# Reshaping a nanobody against a bacterial EthD domain-containing protein

Let's begin with the surface that the nanobody covers. At its center runs a strand of the target, offering backbone groups for hydrogen bonding and a mix of charged, aromatic and aliphatic side chains. Helices lie alongside and extend the patch. The target is a bacterial EthD domain-containing protein, possibly just one domain of it.

Here is the target sequence: MLKVMSLMKRKEGMSYDEFRNWALNEHPPLAEKLPGLRGYRMNVPVAENPDSPYDAISEMWFDDEAGRLAAFGTDAGKAAGADAAGHASSRFHFMAEEKVVIG

And here is our starting nanobody: QVQLVETGGGLVQPGGSLRLSCTASGFYFSSYYMNWVRQAPGKGLEWLSRIDLDGFDIKYADSVKGRFTISRDNAKNTLYLQMNSLQPDDTAVYFCARSHMGTGSVDLNLASWGQGTQVTVSS

This is the structural model for those sequences.
Amino acid sequence: MLKVMSLMKRKEGMSYDEFRNWALNEHPPLAEKLPGLRGYRMNVPVAENPDSPYDAISEMWFDDEAGRLAAFGTDAGKAAGADAAGHASSRFHFMAEEKVVIG
Amino acid sequence: QVQLVETGGGLVQPGGSLRLSCTASGFYFSSYYMNWVRQAPGKGLEWLSRIDLDGFDIKYADSVKGRFTISRDNAKNTLYLQMNSLQPDDTAVYFCARSHMGTGSVDLNLASWGQGTQVTVSS
Repeated sequence: MLKVMSLMKRKEGMSYDEFRNWALNEHPPLAEKLPGLRGYRMNVPVAENPDSPYDAISEMWFDDEAGRLAAFGTDAGKAAGADAAGHASSRFHFMAEEKVVIG
Repeated sequence: QVQLVETGGGLVQPGGSLRLSCTASGFYFSSYYMNWVRQAPGKGLEWLSRIDLDGFDIKYADSVKGRFTISRDNAKNTLYLQMNSLQPDDTAVYFCARSHMGTGSVDLNLASWGQGTQVTVSS
């Protein structure tokens, strides 16, 4: 199982509240349609922090990297990818091996 | 270690075309924005184009817009630049670079830059 964390900073000129609303309410309906998506969580800061390098961190689980790349090549994946690209000034995908210590 | 290897340069007549490739290793290619930059003889670095992690947000410098097309194949860890309608002013060494930022920002550490590939446009 591959876990991917997408670290995102909001676009210049976008308020924290605008980006938070997009991350929690507007983006997930697009991204949840990705084929092969085994789990999906969206995270935003508990409060606005102007010094934070990130304004949202998504967590997605796929079987492997090949499956993730195939998912983002579909119509649903293209819609989700374009939506994220349109709202973030920077993005990074952290490819993670997850150890559950306390579940 | 991060490696980027540019290929596909050569000598071409004005109006001709070339396709450059950049093969990445030592990092997750799909985690980064990718860029093409060039350095003409006696000049500084000129940023040309940037493509986002998944290929959906693409930008070009005005000097190449409409003539050059950036693309990526994340399954092959490869970045491409299709260059059409080449002119003598396009003569330069071409480099690829990764970044976190959407424009103009390049990773300057040596592991993020290859030797480049020479493109020469002359009659």

We number residues sequentially along each chain, without an antibody scheme. Every structure and every change in binding that we discuss is a prediction, and none is a measurement.

At the start, the binder's CDR1 lies along the target strand from S90 to M95 and reaches E65 and R68. CDR2 gathers around the target's R91 and leans on the helix carrying K78, G81 and A82. A script picks the substitutions, and each mutant is built on the running best and compared with it.

## Y28V, S31H, L53W and F56M

Our first mutant alters both loops. The binder's Y28 rests on the target's M95, S31 on F92 and H93, L53 on R91 through H93, and F56 on K78, G81 and A82.

It is predicted to bind worse, and its position on the target is uncertain. The larger side chains at 31 and 53 may crowd the strand, but we cannot single out any substitution.

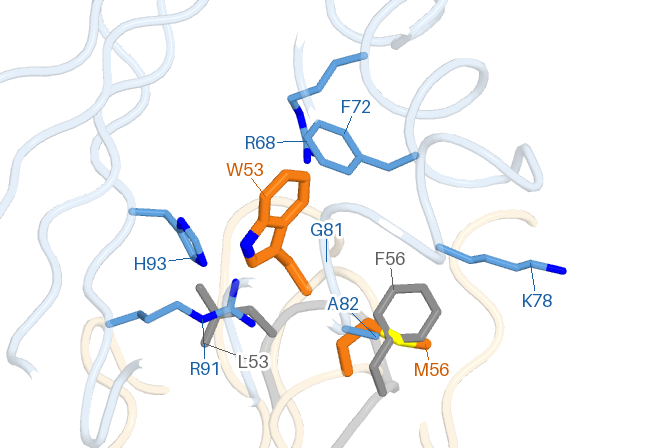
F56M and L53W are shown with target residues including F72, K78, R91 and H93, with old side chains in gray, new ones in orange and the target in blue. The close-ups each come from a single predicted structure, whose polar contacts are dashed; some don't hold up in repeat predictions, and the text doesn't count them.

## T103S

Next we remove a methyl group in CDR3, where the binder's T103 has no lasting contact with the target.

Predicted affinity is essentially unchanged. Serine also stays clear of the target, which may be why, and we keep the starting design.

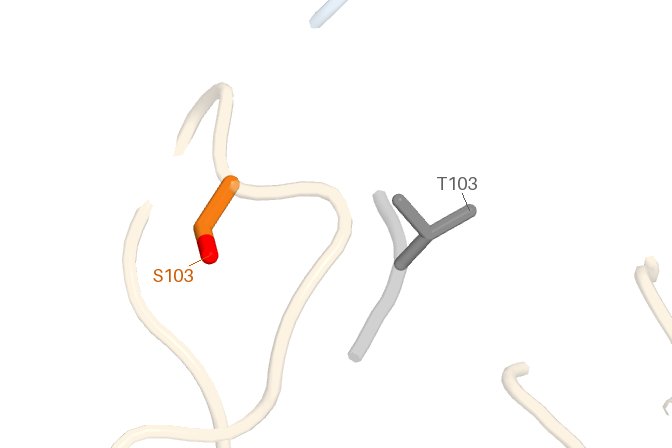
T103S is shown with the old binder laid onto the new pose and no target residue near enough to draw.

## S30L, S31T, D52E and L53D

Here the binder's S30 hydrogen-bonds to the target's E65 and R68, and S31 to the backbone of H93. In CDR2, D52 forms a salt bridge with the target's R91, while L53 lies against the strand.

Computed binding goes down, and no reliable placement emerges. Losing a hydroxyl, lengthening an acid or putting a charge in leucine's place could each contribute.

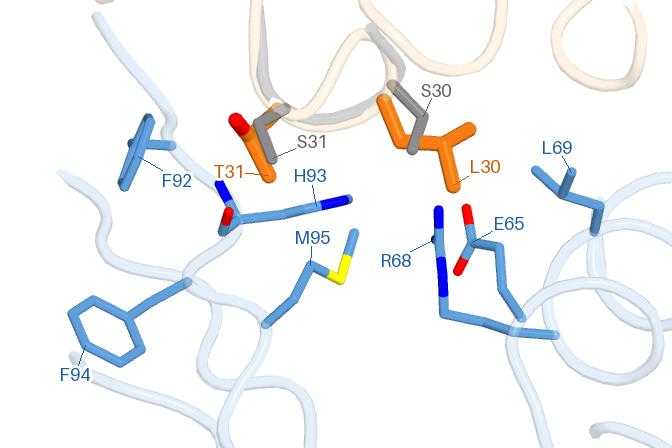
S30L and S31T are laid onto the earlier design's pose, near the target's E65, R68, F92 and H93.

## S31N

Now we change the binder's S31 alone. This small CDR1 residue sits against the target's F92 and H93 and hydrogen-bonds to the H93 backbone.

The mutant underperforms in silico, and its contacts cannot be assigned. Asparagine can still form hydrogen bonds, so its extra size may be the difficulty.

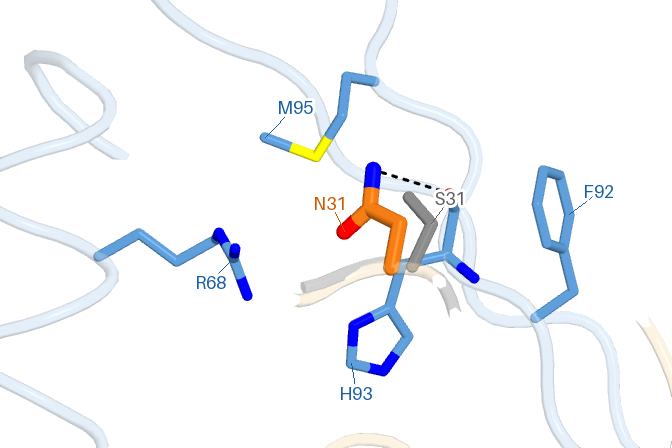
S31N appears among the target's R68, F92, H93 and M95.

## S31D

Aspartate brings a negative charge to the same spot, where serine meets the target's H93 backbone, not far from R68.

Predicted affinity decreases, again without a trustworthy pose. Aspartate is larger and normally cannot donate a side-chain hydrogen bond, and the nearby arginine apparently does not compensate.

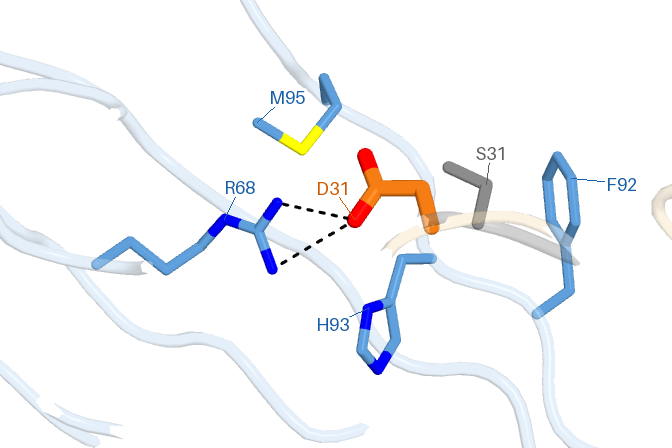
S31D is shown beside the target's R68, F92, H93 and M95.

## S99A

This substitution removes a hydroxyl at the base of CDR3, where the binder's S99 makes no consistent contact with the target.

The modelled interface improves greatly, and this mutant becomes the running best. Alanine does not engage the target either, so contacts do not explain the gain. Perhaps it helps the loops settle into a suitable shape.

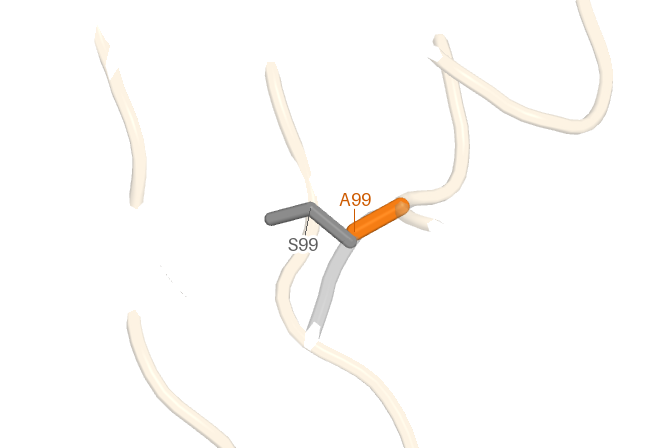
S99A is shown with no target residue close enough to draw.

## Y33K

With A99 in place, we turn to the binder's Y33 in CDR1. It lies against the target's S90 and R91 and hydrogen-bonds to the R91 backbone.

With lysine, computed binding goes down sharply and the pose becomes uncertain. We give up a broad ring and put a positive charge near an arginine, and both are plausible costs.

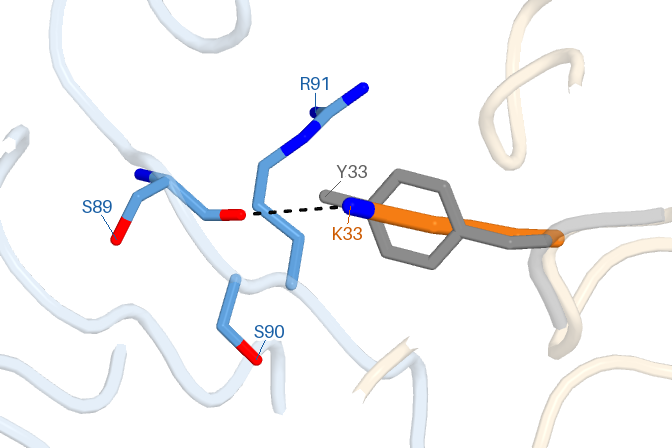
Y33K appears beside the target's S89, S90 and R91.

## Y28F

The binder's Y28, in CDR1, rests on the target's M95. Phenylalanine keeps the ring and drops the hydroxyl.

The mutant is predicted to bind about equally well. F28 still meets M95, suggesting that the ring suffices for this contact. The running best retains tyrosine.

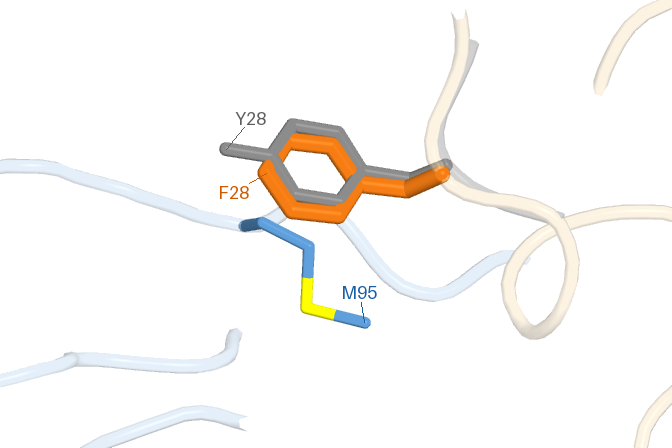
Y28F is shown with the target's M95.

## T103S on the A99 background

We return to the binder's T103, which in the running best just grazes the target's S90.

This time predicted affinity increases, and we carry S103 forward with A99. Serine has no persistent target contact, so no new interaction accounts for the gain. Since the same substitution was neutral before, its effect may depend on how A99 positions CDR3.

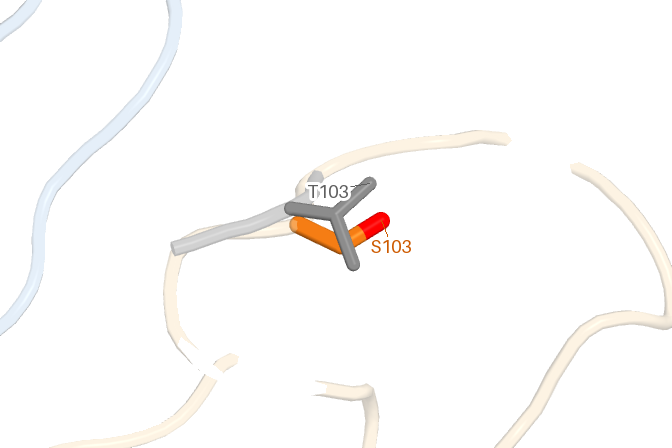
T103S is shown with no target residue within drawing range.

## S31Y

Now an aromatic ring replaces the binder's S31, which touches the target's F92 and bonds to the H93 backbone.

The modelled interface deteriorates badly. Y31 does find partners, hydrogen-bonding to the target's E65 and touching R68, H93 and M95. But the backbone bond disappears, the binder's S30 loses its bond to E65, and its Y32 and L53 both lose contact with F92. The ring seems to make room for itself at its neighbors' expense.

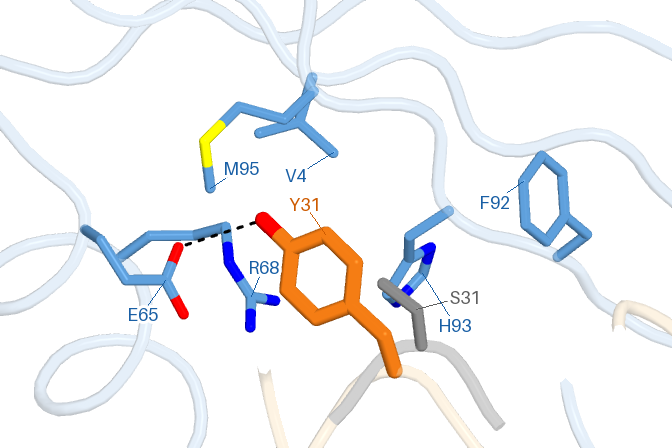
S31Y appears among the target's V4, E65, R68, F92, H93 and M95.

## Y28F on the A99 and S103 background

In the current running best, the binder's Y28 touches the target's E65 as well as M95. Again we remove its hydroxyl.

Computed binding holds roughly steady, and tyrosine stays. F28 keeps M95 but loses E65, while the binder's framework residue N74 gains contact with the target's L69. These shifts may cancel, or simply matter little.

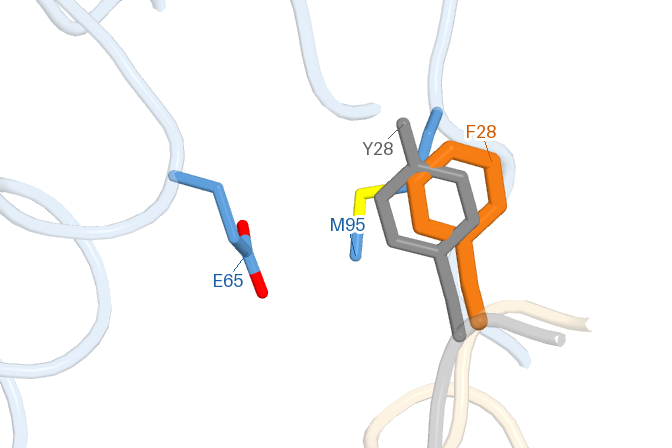
Y28F is shown near the target's E65 and M95.

## S30H, Y33D, D54L and D57I

In CDR1, S30 bonds to the target's E65 and R68, and Y33 to the R91 backbone. In CDR2, D54 forms a salt bridge with R91, and D57 brushes the target's A85.

This mutant is predicted to bind far worse, with no dependable pose. Removing two partners of R91 is a likely cause, though the substitutions are not tested separately.

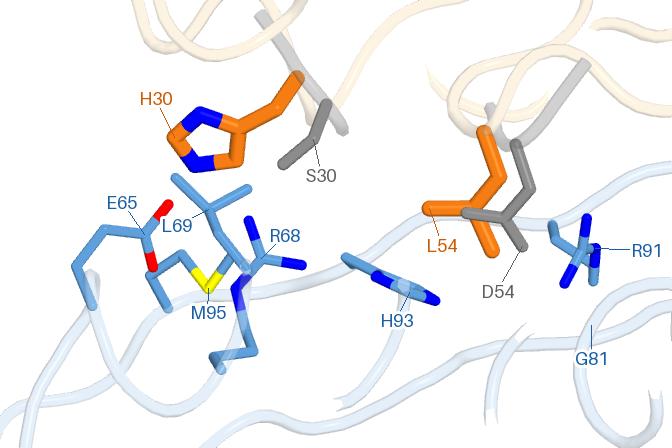
S30H and D54L are shown with target residues including E65, R68, G81 and R91.

## D107T

Here we remove a negative charge from CDR3. The binder's D107 has no regular partner on the target.

Predicted affinity stays about level. Threonine finds no partner either, consistent with a position outside the interface, and the running best is unchanged.

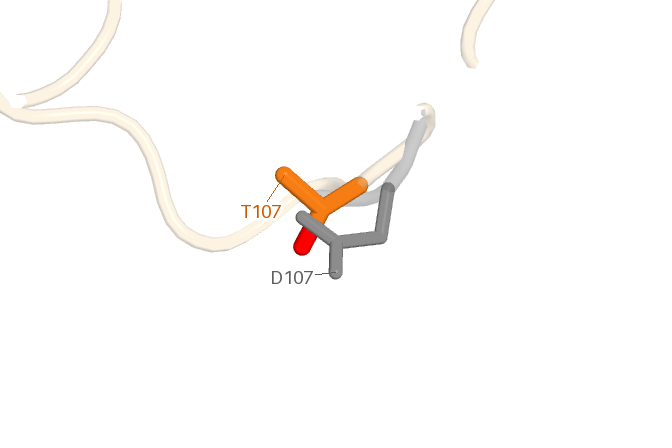
D107T is shown with no target residue near enough to include.

## S30W, M101P, D107T and L110F

The binder's S30 hydrogen-bonds to the target's E65 and R68. In CDR3, M101 touches the target's F92, while D107 and L110 make no sustained contact.

The mutant outperforms the running best in silico, and we carry all four substitutions forward. W30 trades serine's hydrogen bonds for broad contact with the target's V4, R68, F72, H93 and M95. P101 still meets F92, and the binder's framework residue A75 now reaches the target's L69. Tryptophan covering a partly hydrophobic patch is an attractive explanation, but only D107T has been tried alone, so the credit belongs to the set.

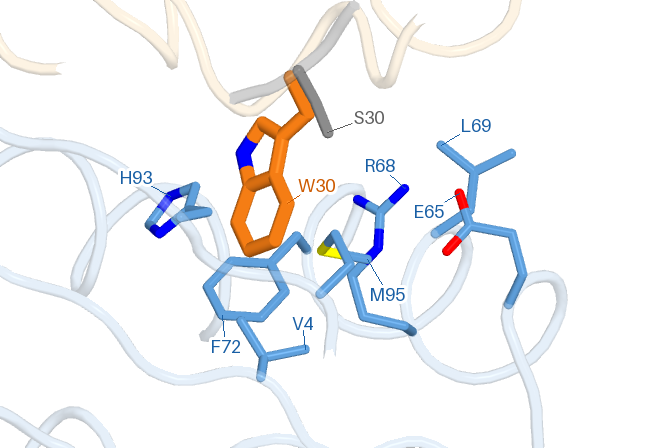
S30W appears among target residues including V4, R68, F72, H93 and M95.

## S31L

Next to the new tryptophan, the binder's S31 still touches the target's F92 and bonds to the H93 backbone. Leucine offers a purely hydrophobic alternative.

Predicted affinity decreases steeply, and the binder cannot be placed with confidence. Leucine is bulkier and lacks the hydroxyl, so it probably suits neither the space nor the backbone beside it.

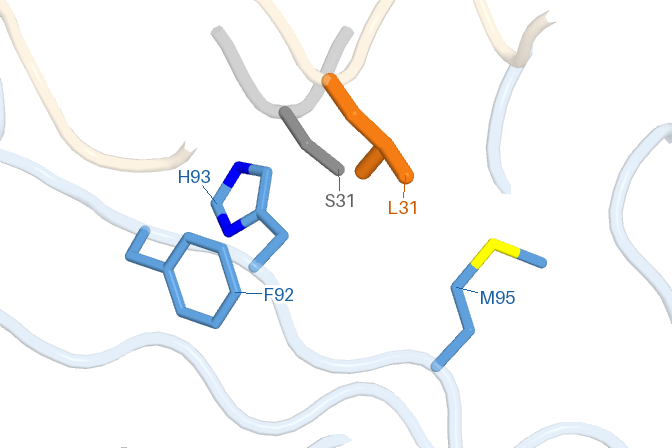
S31L is shown beside the target's F92, H93 and M95.

## Y32N

One step along CDR1, the binder's Y32 lies against the target's F92. We exchange its ring for a short amide.

The mutant underperforms by a wide margin in silico. N32 makes only glancing contact with F92, suggesting that the pairing of aromatic side chains matters here.

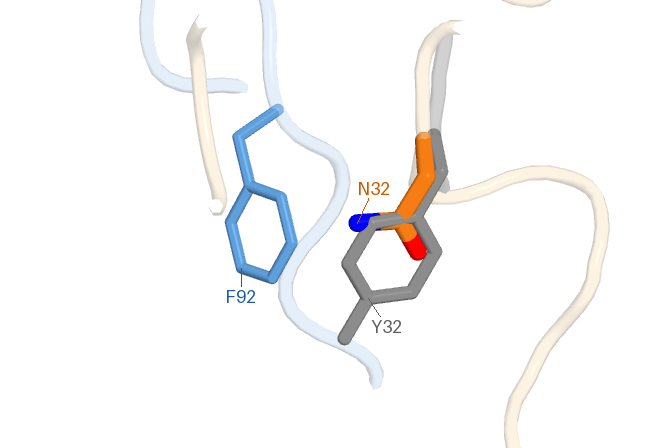
Y32N is shown with the target's F92.

## F56H

In CDR2, the binder's F56 covers the target helix at K78, G81 and A82. Histidine is a smaller, more polar ring.

Computed binding goes down, although H56 touches the same residues. Glycine, alanine and the stem of lysine offer a largely nonpolar surface, which probably suits phenylalanine better.

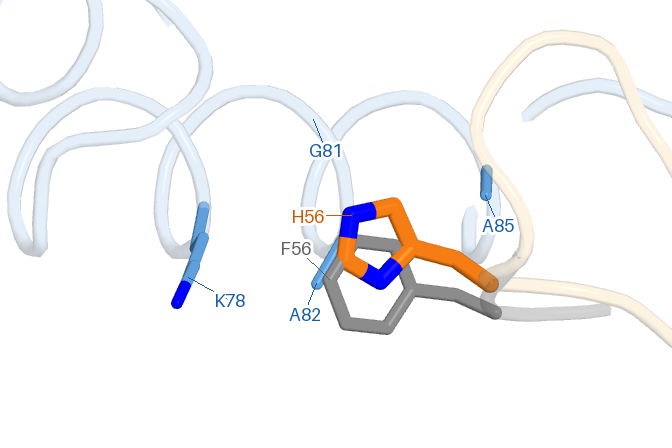
F56H appears beside the target's K78, G81, A82 and A85.

## D57R

This substitution reverses a charge in CDR2, where the binder's D57 now forms a salt bridge with K11 in a target loop.

The modelled interface deteriorates. R57 rests on the target's A85, and the salt bridge is gone. Losing that attraction, and bringing a positive charge near lysine, likely outweighs the packing.

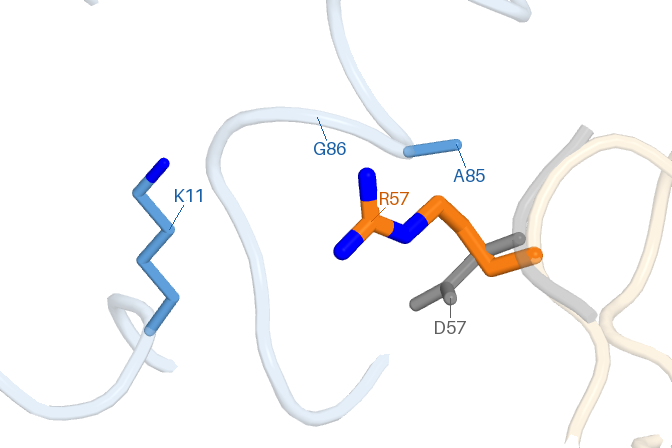
D57R is shown near the target's K11, A85 and G86.

## S30W, S99A, M101P, T103S, D107T and L110F together

The best design overall carries these six substitutions. It is predicted to bind far better than the start, and its interface is modelled with confidence.

Here is its sequence: QVQLVETGGGLVQPGGSLRLSCTASGFYFWSYYMNWVRQAPGKGLEWLSRIDLDGFDIKYADSVKGRFTISRDNAKNTLYLQMNSLQPDDTAVYFCARAHPGSGSVTLNFASWGQGTQVTVSS

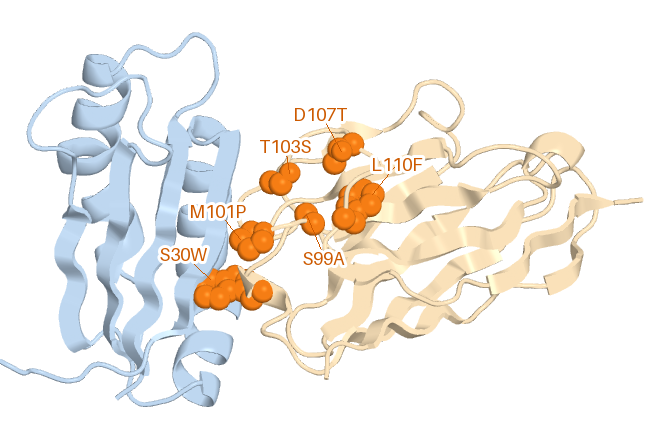
The whole final complex shows the target in pale blue and the binder in pale orange, with side chains that differ from the start as orange spheres.

So what does this target want from a binder? Along its strand, the predictions favor a small serine at binder position 31, bonded to the target's H93 backbone, and tyrosines at 32 and 33 against F92 and R91. The binder's L53 and P101 add packing there, and its G102 backbone bonds to the target's S90. Either tyrosine or phenylalanine serves at 28, over the target's M95.

Around that core, the favored design has acids at 52 and 54 facing the target's R91, though these are only varied in combinations, and an acid at 57 facing K11. A nonpolar ring at 56 suits the helix. Tryptophan at 30 is favored as part of its set. Away from direct contact, the predictions prefer alanine at 99 and, once that is present, serine at 103.

What the predictions advise against is enlarging position 31, exchanging the rings at 32 or 33 for a short amide or a positive charge respectively, making the ring at 56 more polar, and reversing the charge at 57.